The target was the PRC-barrel domain-containing protein of Pseudomonas boanensis.

Target sequence: MARDYTDGRYKVYLGRTAGAPRVGRIDGDEFVRSDSNQLLYRLEGKDVYDMSGEHVGEIMDAGDFAMVVKRSPTSIDCILVFVPE

Starting antibody Fv, with heavy (HC) and light (LC) chains each numbered sequentially: VH: DVQLQESGPSLVKPSQTLSLTCSVTGDSVTSNHWSWIRKFPGNRLEYMGYVTASEYTYYNPSLKSRISITRDTSKNQYYLDLNSVTTEDTATYYCANPFRGYWGQGTLVTVSA VL: DIVLTQSPATLSVTPGNSVSLSCRASQSVKEALHWYQQKSHESPRLLIKFASQLMSGIPSRFSGSGSGTDFTLSINSVETEDFGMYFCQQDQRKPYTFGGGTKLEIK

Backbone model:
Amino acid sequence: MARDYTDGRYKVYLGRTAGAPRVGRIDGDEFVRSDSNQLLYRLEGKDVYDMSGEHVGEIMDAGDFAMVVKRSPTSIDCILVFVPE
Amino acid sequence: DVQLQESGPSLVKPSQTLSLTCSVTGDSVTSNHWSWIRKFPGNRLEYMGYVTASEYTYYNPSLKSRISITRDTSKNQYYLDLNSVTTEDTATYYCANPFRGYWGQGTLVTVSA
Amino acid sequence: DIVLTQSPATLSVTPGNSVSLSCRASQSVKEALHWYQQKSHESPRLLIKFASQLMSGIPSRFSGSGSGTDFTLSINSVETEDFGMYFCQQDQRKPYTFGGGTKLEIK
Repeated sequence: MARDYTDGRYKVYLGRTAGAPRVGRIDGDEFVRSDSNQLLYRLEGKDVYDMSGEHVGEIMDAGDFAMVVKRSPTSIDCILVFVPE
Repeated sequence: DVQLQESGPSLVKPSQTLSLTCSVTGDSVTSNHWSWIRKFPGNRLEYMGYVTASEYTYYNPSLKSRISITRDTSKNQYYLDLNSVTTEDTATYYCANPFRGYWGQGTLVTVSA
Repeated sequence: DIVLTQSPATLSVTPGNSVSLSCRASQSVKEALHWYQQKSHESPRLLIKFASQLMSGIPSRFSGSGSGTDFTLSINSVETEDFGMYFCQQDQRKPYTFGGGTKLEIK
């Protein structure tokens, strides 16, 4: 059962490191918005796209939070973290 | 340049399955969001559903028991199957990536006995 | 479902004049409202995404405004190639829906 991150409120952070900056929020819809209400990303099921339509990564549920990861031949990069409010 | 082209039958009998193919060039079918949208006689548009990069699918609830959207990465194609059609399914069918503004030319499918 | 109501259904204009087309949503779609043009025998052409973002290659005489429930597409100095159908579309909430369209025709 996959969690629907468009149904609820989440803080969104850039990366998974300590001190990762908060870039915005999810507030009950499929968009990630900045604190100034600028559209940053769009959620489509497990997938995250930027506002130009480029695929940013896939959502991986980590229990207490979620990670948006992008796979490459040499790494798996955590691009964003969603934390429930 | 990204191009989308619909193909499939132009005439389908009631109760049959309407099957359409979208051929994608200039982009990978695995890297984007790919939709089917139809336009009825009288200029009414309906967003039917989509398949995402990770193969997540969304179907309009009005169609969810009858619709399937799939893809074939080796052919760089994605597909629409619409089961149990009636004359009310007569429409021009478009494959599209509406987020980027890419649309096929459309294919008219008539459902008639 | 979110109903998008476009008005007027038909708008007759002399080339060179400016027009505004209305799209009203039955509930807020925030800024997730997009405008398409469709000419006879052509596929839809995305003009404006997210209420006001003009797509590359679209003439600057097209502009969009609004948020929430009331949206406007403006065409400054209509040209002969602008005649055709115009549709609004929302993707704020599933199911995604289209307006019924406005036909822009020569007066």

Nothing was measured in an assay; every structure and effect on binding was predicted by a model.

## Round 1: HC Y56E, LC Y96A

Under HC Y56E with LC Y96A, interaction with the target was predicted to be strongly disfavoured. HC Tyr56 had rested against target Glu44 and Gly45, and LC Tyr96 had hydrogen-bonded to target Glu30. The variant could not be placed reliably, but bringing a carboxylate near an acid while deleting a hydrogen-bond donor was plausibly costly. The starting design remained the parent sequence.

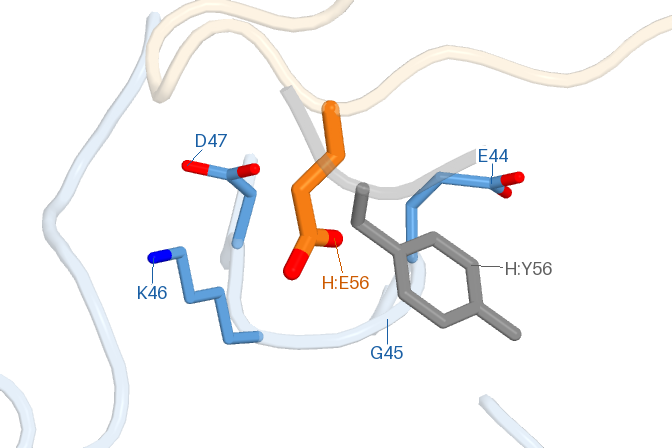
HC Y56E near target Glu44, Gly45 and Asp47, with the old side chain gray, the new one orange and target residues blue. Here and below, any dashes link polar atoms that lie close in one sampled model; the description keeps to bonds found in a majority of the models.

## Round 2: HC H33Y, LC K94Y

Here HC H33Y and LC K94Y sharply lowered predicted binding, and both were dropped. HC His33 had lain against target Glu44 and Tyr49, while LC Lys94 only grazed target Glu30. Tyrosine may have been too large for the histidine's space, though no dependable pose emerged to show this.

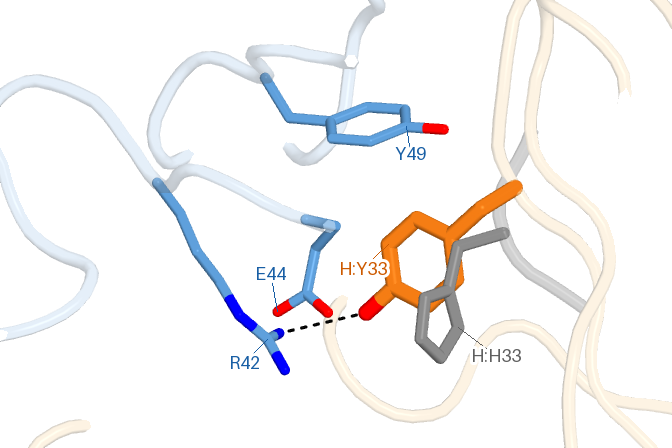
HC H33Y beside target Arg42, Glu44 and Tyr49.

## Round 3: HC R100K, LC D91K

The computed outcome of HC R100K with LC D91K was a loss of binding, so the parent sequence stood. HC Lys100 kept arginine's salt bridge to target Glu54 but lost its hydrogen bond to the target Gly53 backbone. LC Asp91 had formed a salt bridge with target Arg42, where lysine now set like charges together. That reversal seemed the likelier cause.

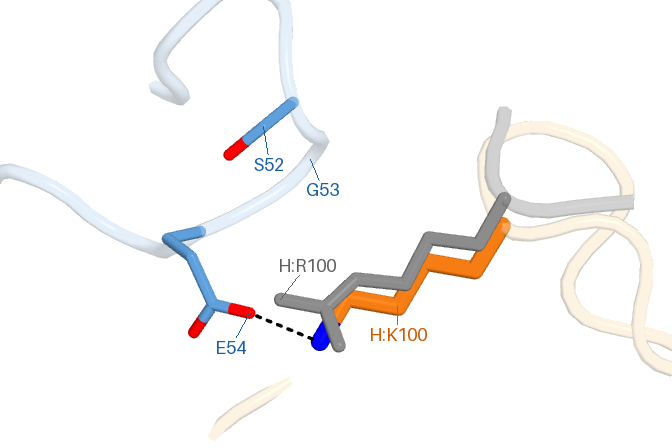
HC R100K with target Ser52, Gly53 and Glu54.

## Round 4: HC T52I, HC S54T

Under HC T52I and S54T, modelled affinity moved steeply downward, and neither change was kept. Both original residues had hydrogen-bonded to target Asp47. Isoleucine has no hydroxyl to offer, and threonine's extra methyl may have crowded HC position 54, but the variant's placement was too uncertain to tell.

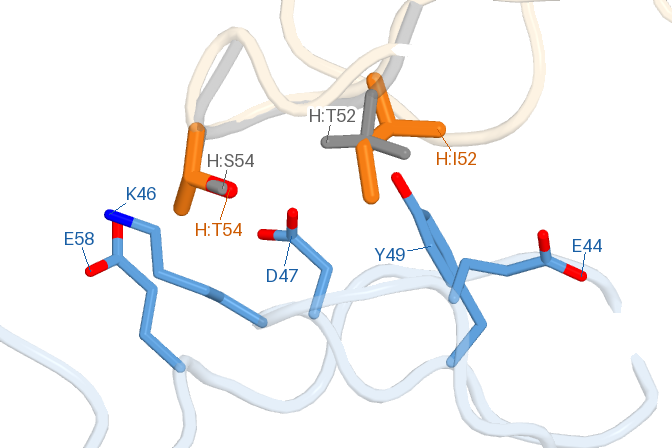
HC T52I and S54T, laid onto the parent sequence's pose, near target Asp47 and Glu58.

## Round 5: HC Y56W, LC A32Y

What HC Y56W and LC A32Y did to predicted binding was weaken it greatly. HC Tyr56 had contacted target Glu44 and Gly45, and LC Ala32 had sat against target Phe31. Both replacements added bulk, suggesting crowding, although the model found no convincing arrangement. The pair was discarded.

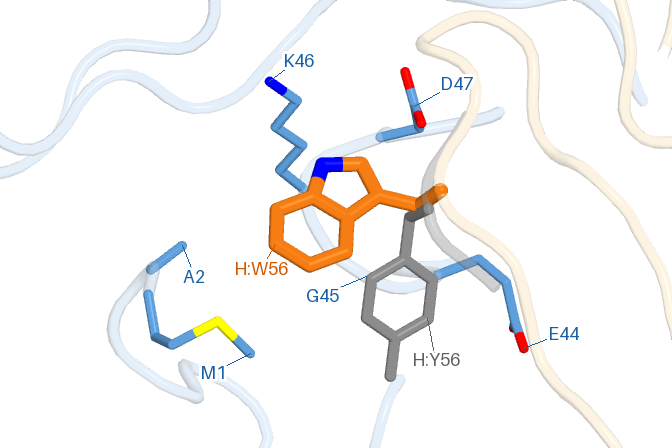
HC Y56W with target Met1, Ala2 and Glu44 through Asp47.

## Round 6: HC A53V, LC Q92L

The likely effect of HC A53V with LC Q92L was stronger binding in the model. HC Val53 kept alanine's contact with target His55 and added packing against target Tyr49. LC Leu92 gave up glutamine's hydrogen bond to target Asp29 but still touched it, reached target Phe31 and formed a main-chain hydrogen bond with target Glu30.

Modest nonpolar side chains probably covered the target's aromatic rings better, though neither change was tested alone. Both entered the parent sequence.

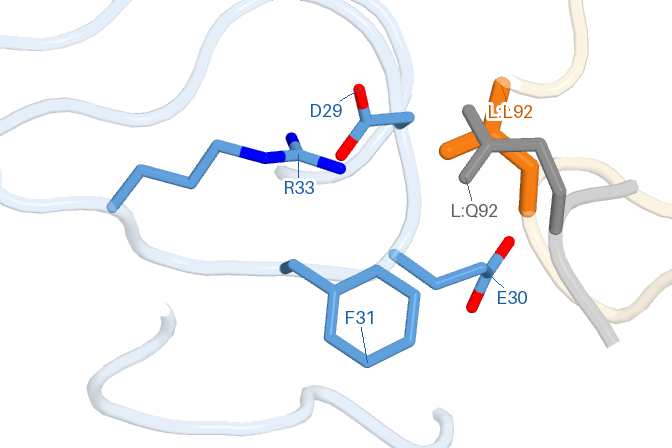
LC Q92L among target Asp29, Glu30, Phe31 and Arg33.

## Round 7: HC R100M, LC A32V

With HC R100M and LC A32V, interaction was predicted to be favoured, and both were carried forward. HC Met100 leaned on target Ser52, replacing arginine's contacts with target Gly53. LC Val32, like alanine, met target Phe31 and perhaps filled that space more snugly. Elsewhere, HC His33 took over from HC Tyr50 in hydrogen-bonding to target Glu44. These exchanges did not clearly explain the gain.

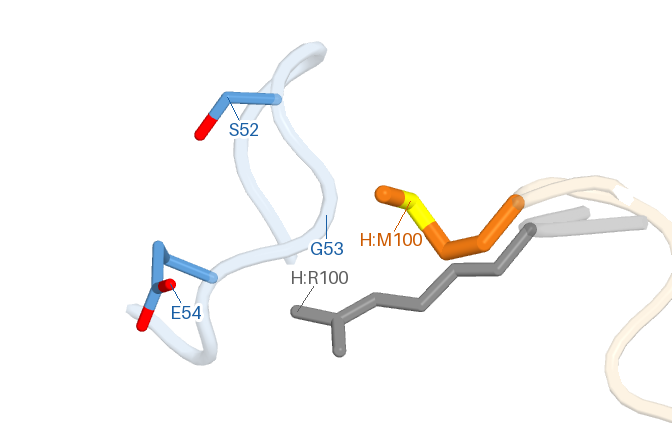
HC R100M beside target Ser52, Gly53 and Glu54.

## Round 8: HC Y50R, HC Y56I

Here HC Y50R and Y56I lowered computed binding severely and were rejected. HC Arg50 turned tyrosine's packing against target Glu44 into a salt bridge, but HC His33 lost its hold on that glutamate. HC Ile56 touched target Lys46 instead of Glu44 and Gly45, and the HC Val53 backbone lost its hydrogen bond to target Tyr49. The new charge pair apparently could not repay the disruption around it.

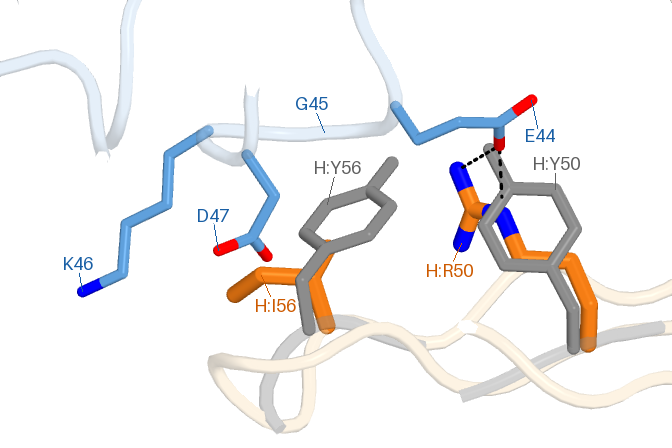
HC Y50R and Y56I with target Glu44, Gly45 and Lys46.

## Round 9: LC E31L, LC L92F

The predicted outcome of LC E31L with L92F was a large loss of binding, leaving the parent sequence unchanged. LC Glu31 had formed a salt bridge with target Arg33, which leucine could not replace. LC Leu92 had fitted against target Asp29 and Phe31, where phenylalanine may have been too bulky. Without a trustworthy pose, both explanations stayed tentative.

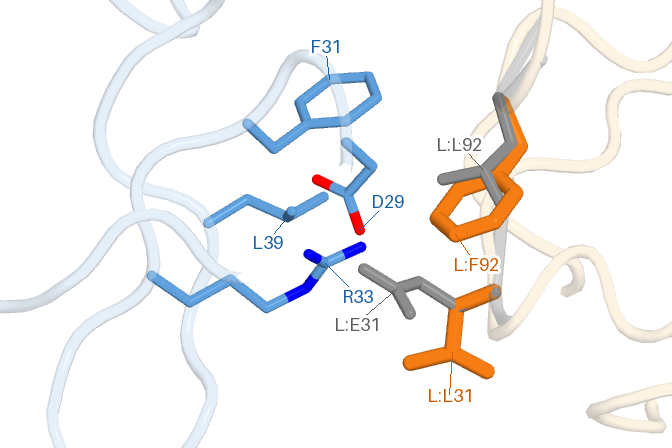
LC E31L and L92F, laid onto the parent sequence's pose, near target Asp29, Phe31, Arg33 and Leu39.

## Round 10: HC Y56H, HC F99N

Under HC Y56H and F99N, expected affinity moved downward, and the pair was set aside. HC His56 kept tyrosine's contact with target Gly45 but not Glu44. HC Phe99 had covered target Met51 and Gly53, whereas asparagine hydrogen-bonded to target Arg42 and Glu44. Polar groups must shed water to pair, so these bonds may have been worth less than the lost packing.

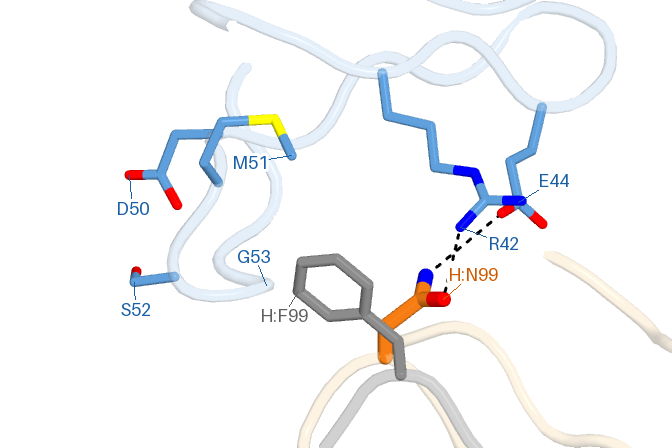
HC F99N with target Arg42, Glu44, Met51 and Gly53.

## Round 11: HC H33S, LC R93K

What HC H33S and LC R93K did to modelled binding was strengthen it, and both joined the parent sequence. HC His33 had pressed against target Glu44 and Tyr49 while hydrogen-bonding only to the glutamate; serine hydrogen-bonded to both. LC Lys93 lost arginine's bond to the target Gly28 backbone and found no lasting partner. The contacts suggested that the small hydroxyl fitted well, but its contribution was not isolated.

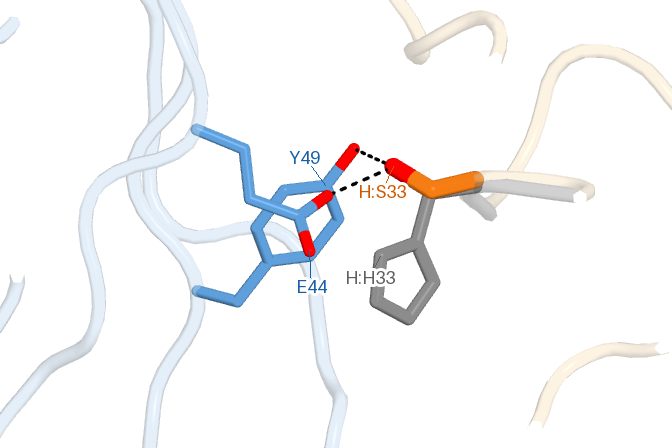
HC H33S beside target Glu44 and Tyr49.

## Round 12: HC N32D, HC V53A

The expected effect of HC N32D with V53A was weaker binding, so neither was retained. HC Asn32 had hydrogen-bonded to the target Gly53 backbone, which aspartate, lacking an amide donor, merely brushed. HC Ala53 kept its backbone bond to target Tyr49 but lost valine's packing there, and HC Ser33 also released that tyrosine. A looser hold around this ring probably contributed.

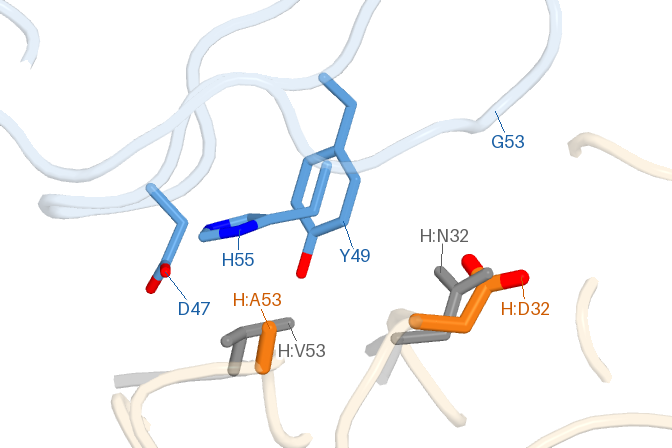
HC N32D and V53A near target Tyr49, Gly53 and His55.

## Round 13: HC S33V, HC Y56R

Under HC S33V and Y56R, interaction was computed to be heavily disfavoured, and the parent sequence stayed. Valine lacked the hydroxyl with which HC Ser33 could bond to target Glu44 and Tyr49. Arginine might have seemed suited to the acidic surroundings, but it removed the ring that HC Tyr56 laid against target Glu44 and Gly45. No reliable complex was available to check either reading.

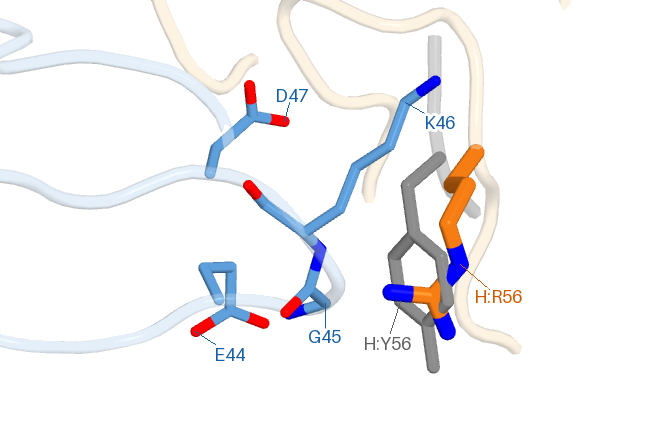
HC Y56R with target Glu44, Gly45, Lys46 and Asp47.

## Round 14: HC S31K, LC K94N

Here HC S31K and LC K94N kept predicted binding about steady, and were not adopted. HC Ser31 had only skimmed target His55, and lysine made no stable contact. LC Asn94 turned a glancing contact with target Glu30 into a hydrogen bond. Other hydrogen bonds appeared too, but LC Leu92 left target Phe31 and HC Phe99 left target Gly53, so gains and losses may have cancelled.

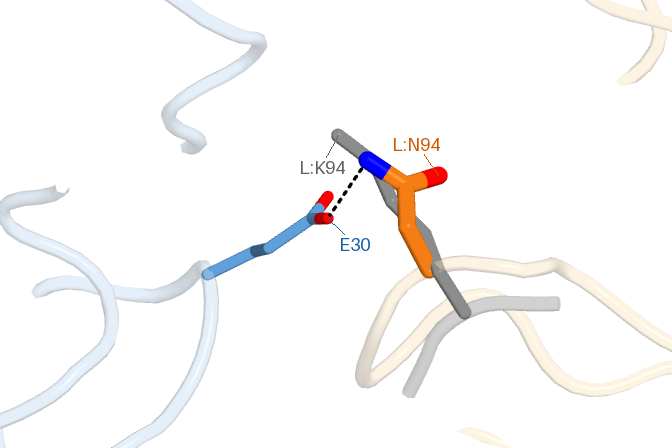
LC K94N beside target Glu30.

## Round 15: HC S33M, HC F99Y

The modelled outcome of HC S33M with F99Y was a major loss of binding, and both were dropped. HC Met33 touched target Tyr49 but lost serine's hydrogen bonds to it and to target Glu44. HC Tyr99 abandoned phenylalanine's place on target Met51 and Gly53 to bond with target Arg42 and Glu44. Asparagine had done likewise in round 10, suggesting that this was a poor exchange.

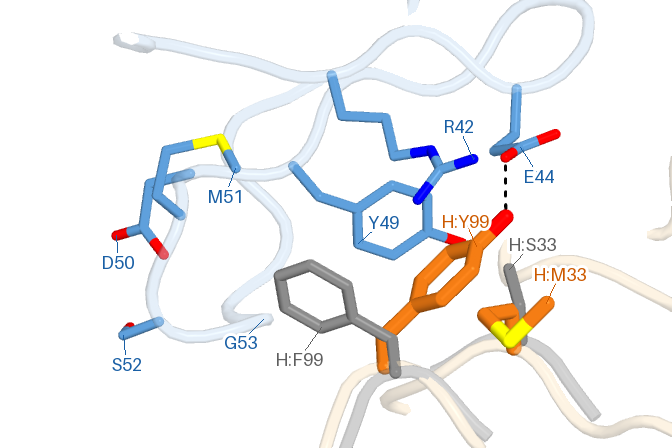
HC S33M and F99Y among target Arg42, Glu44, Tyr49, Met51 and Gly53.

## Round 16: HC S33D, HC Y56E

Under HC S33D and Y56E, predicted affinity moved far downward, and the variant was rejected. HC Asp33 kept serine's bond to target Tyr49 and formed a salt bridge with target Arg42, but LC Asp91 lost its own bridge to that arginine. HC Glu56 left target Glu44 and bonded to the target Lys46 backbone. Repulsion probably outweighed the new bonds, since HC Asp33 sat near target Glu44 and HC Glu56 near target Asp47.

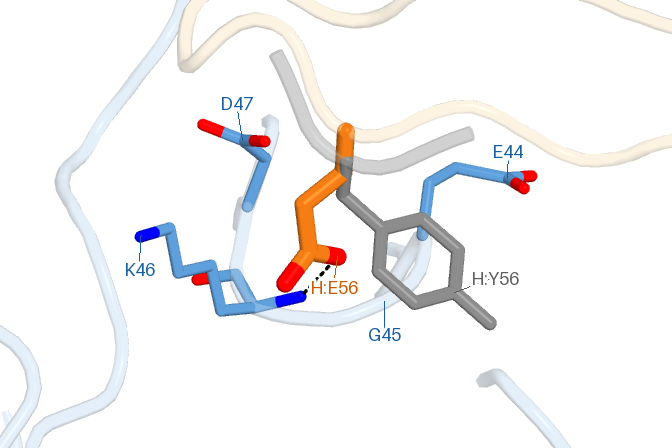
HC Y56E beside target Glu44, Gly45, Lys46 and Asp47.

## Round 17: HC V53N, LC L92N

What HC V53N and LC L92N did to computed binding was weaken it, so the parent sequence stood. HC Asn53 preserved valine's contacts and added a hydrogen bond to target Tyr49, but HC Ser33 lost its bond to that residue. LC Asn92 gave up leucine's packing against target Asp29 and Phe31, scarcely reaching the surface. The pair apparently sacrificed nonpolar contact for little polar return.

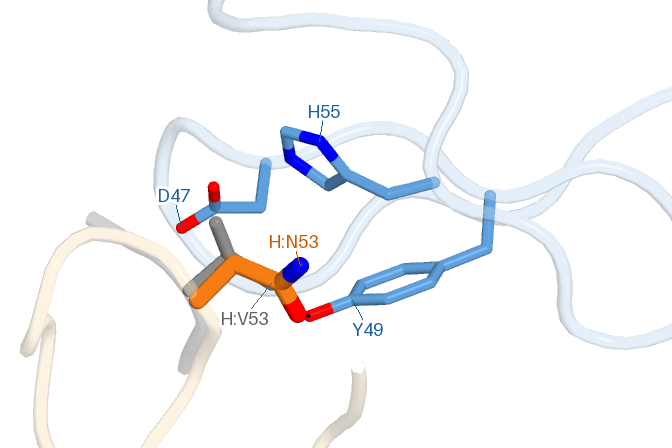
HC V53N with target Asp47, Tyr49 and His55.

## The resulting design

The best design came from round 11 and was predicted to bind far better than the start. It carried HC H33S, A53V and R100M with LC A32V, Q92L and R93K.

Final sequence: VH: DVQLQESGPSLVKPSQTLSLTCSVTGDSVTSNSWSWIRKFPGNRLEYMGYVTVSEYTYYNPSLKSRISITRDTSKNQYYLDLNSVTTEDTATYYCANPFMGYWGQGTLVTVSA VL: DIVLTQSPATLSVTPGNSVSLSCRASQSVKEVLHWYQQKSHESPRLLIKFASQLMSGIPSRFSGSGSGTDFTLSINSVETEDFGMYFCQQDLKKPYTFGGGTKLEIK

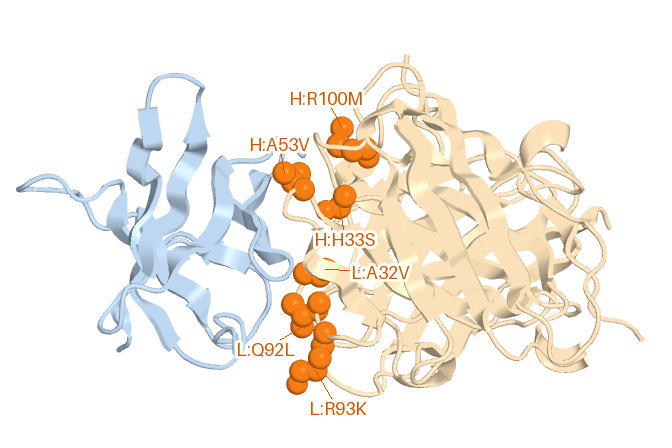
The whole final complex, with the target pale blue, the binder pale orange and side chains differing from the start as orange spheres.

## What this target wanted

Because changes came in pairs, each positional preference remained an inference. Around target Glu44, Asp47 and Tyr49, the predictions favoured small, neutral hydrogen-bonding side chains at HC Ser33, Thr52 and Ser54, flanked by the rings of HC Tyr50 and Tyr56. The amide of HC Asn32 suited the target Gly53 backbone.

For packing, they favoured moderate nonpolar side chains: HC Val53 against target Tyr49 and His55, and LC Val32 and Leu92 against target Phe31. HC Phe99 and the untested LC Phe50 covered target Met51. HC Met100 and LC Lys93 were carried along without steady final contacts.

Charges appeared best kept in their existing pairs, LC Asp91 with target Arg42 and LC Glu31 with target Arg33. Nearby, the untested LC Lys30 paired with target Asp29, and LC Tyr96 hydrogen-bonded to target Glu30.

The predictions disfavoured variants that replaced HC Tyr56, added acids near target Glu44 or Asp47, reversed the charge of LC Asp91, or put bulky side chains at HC 33 or aromatic rings at LC 32 or 92. They also argued against gaining a hydrogen bond or salt bridge at the expense of established packing.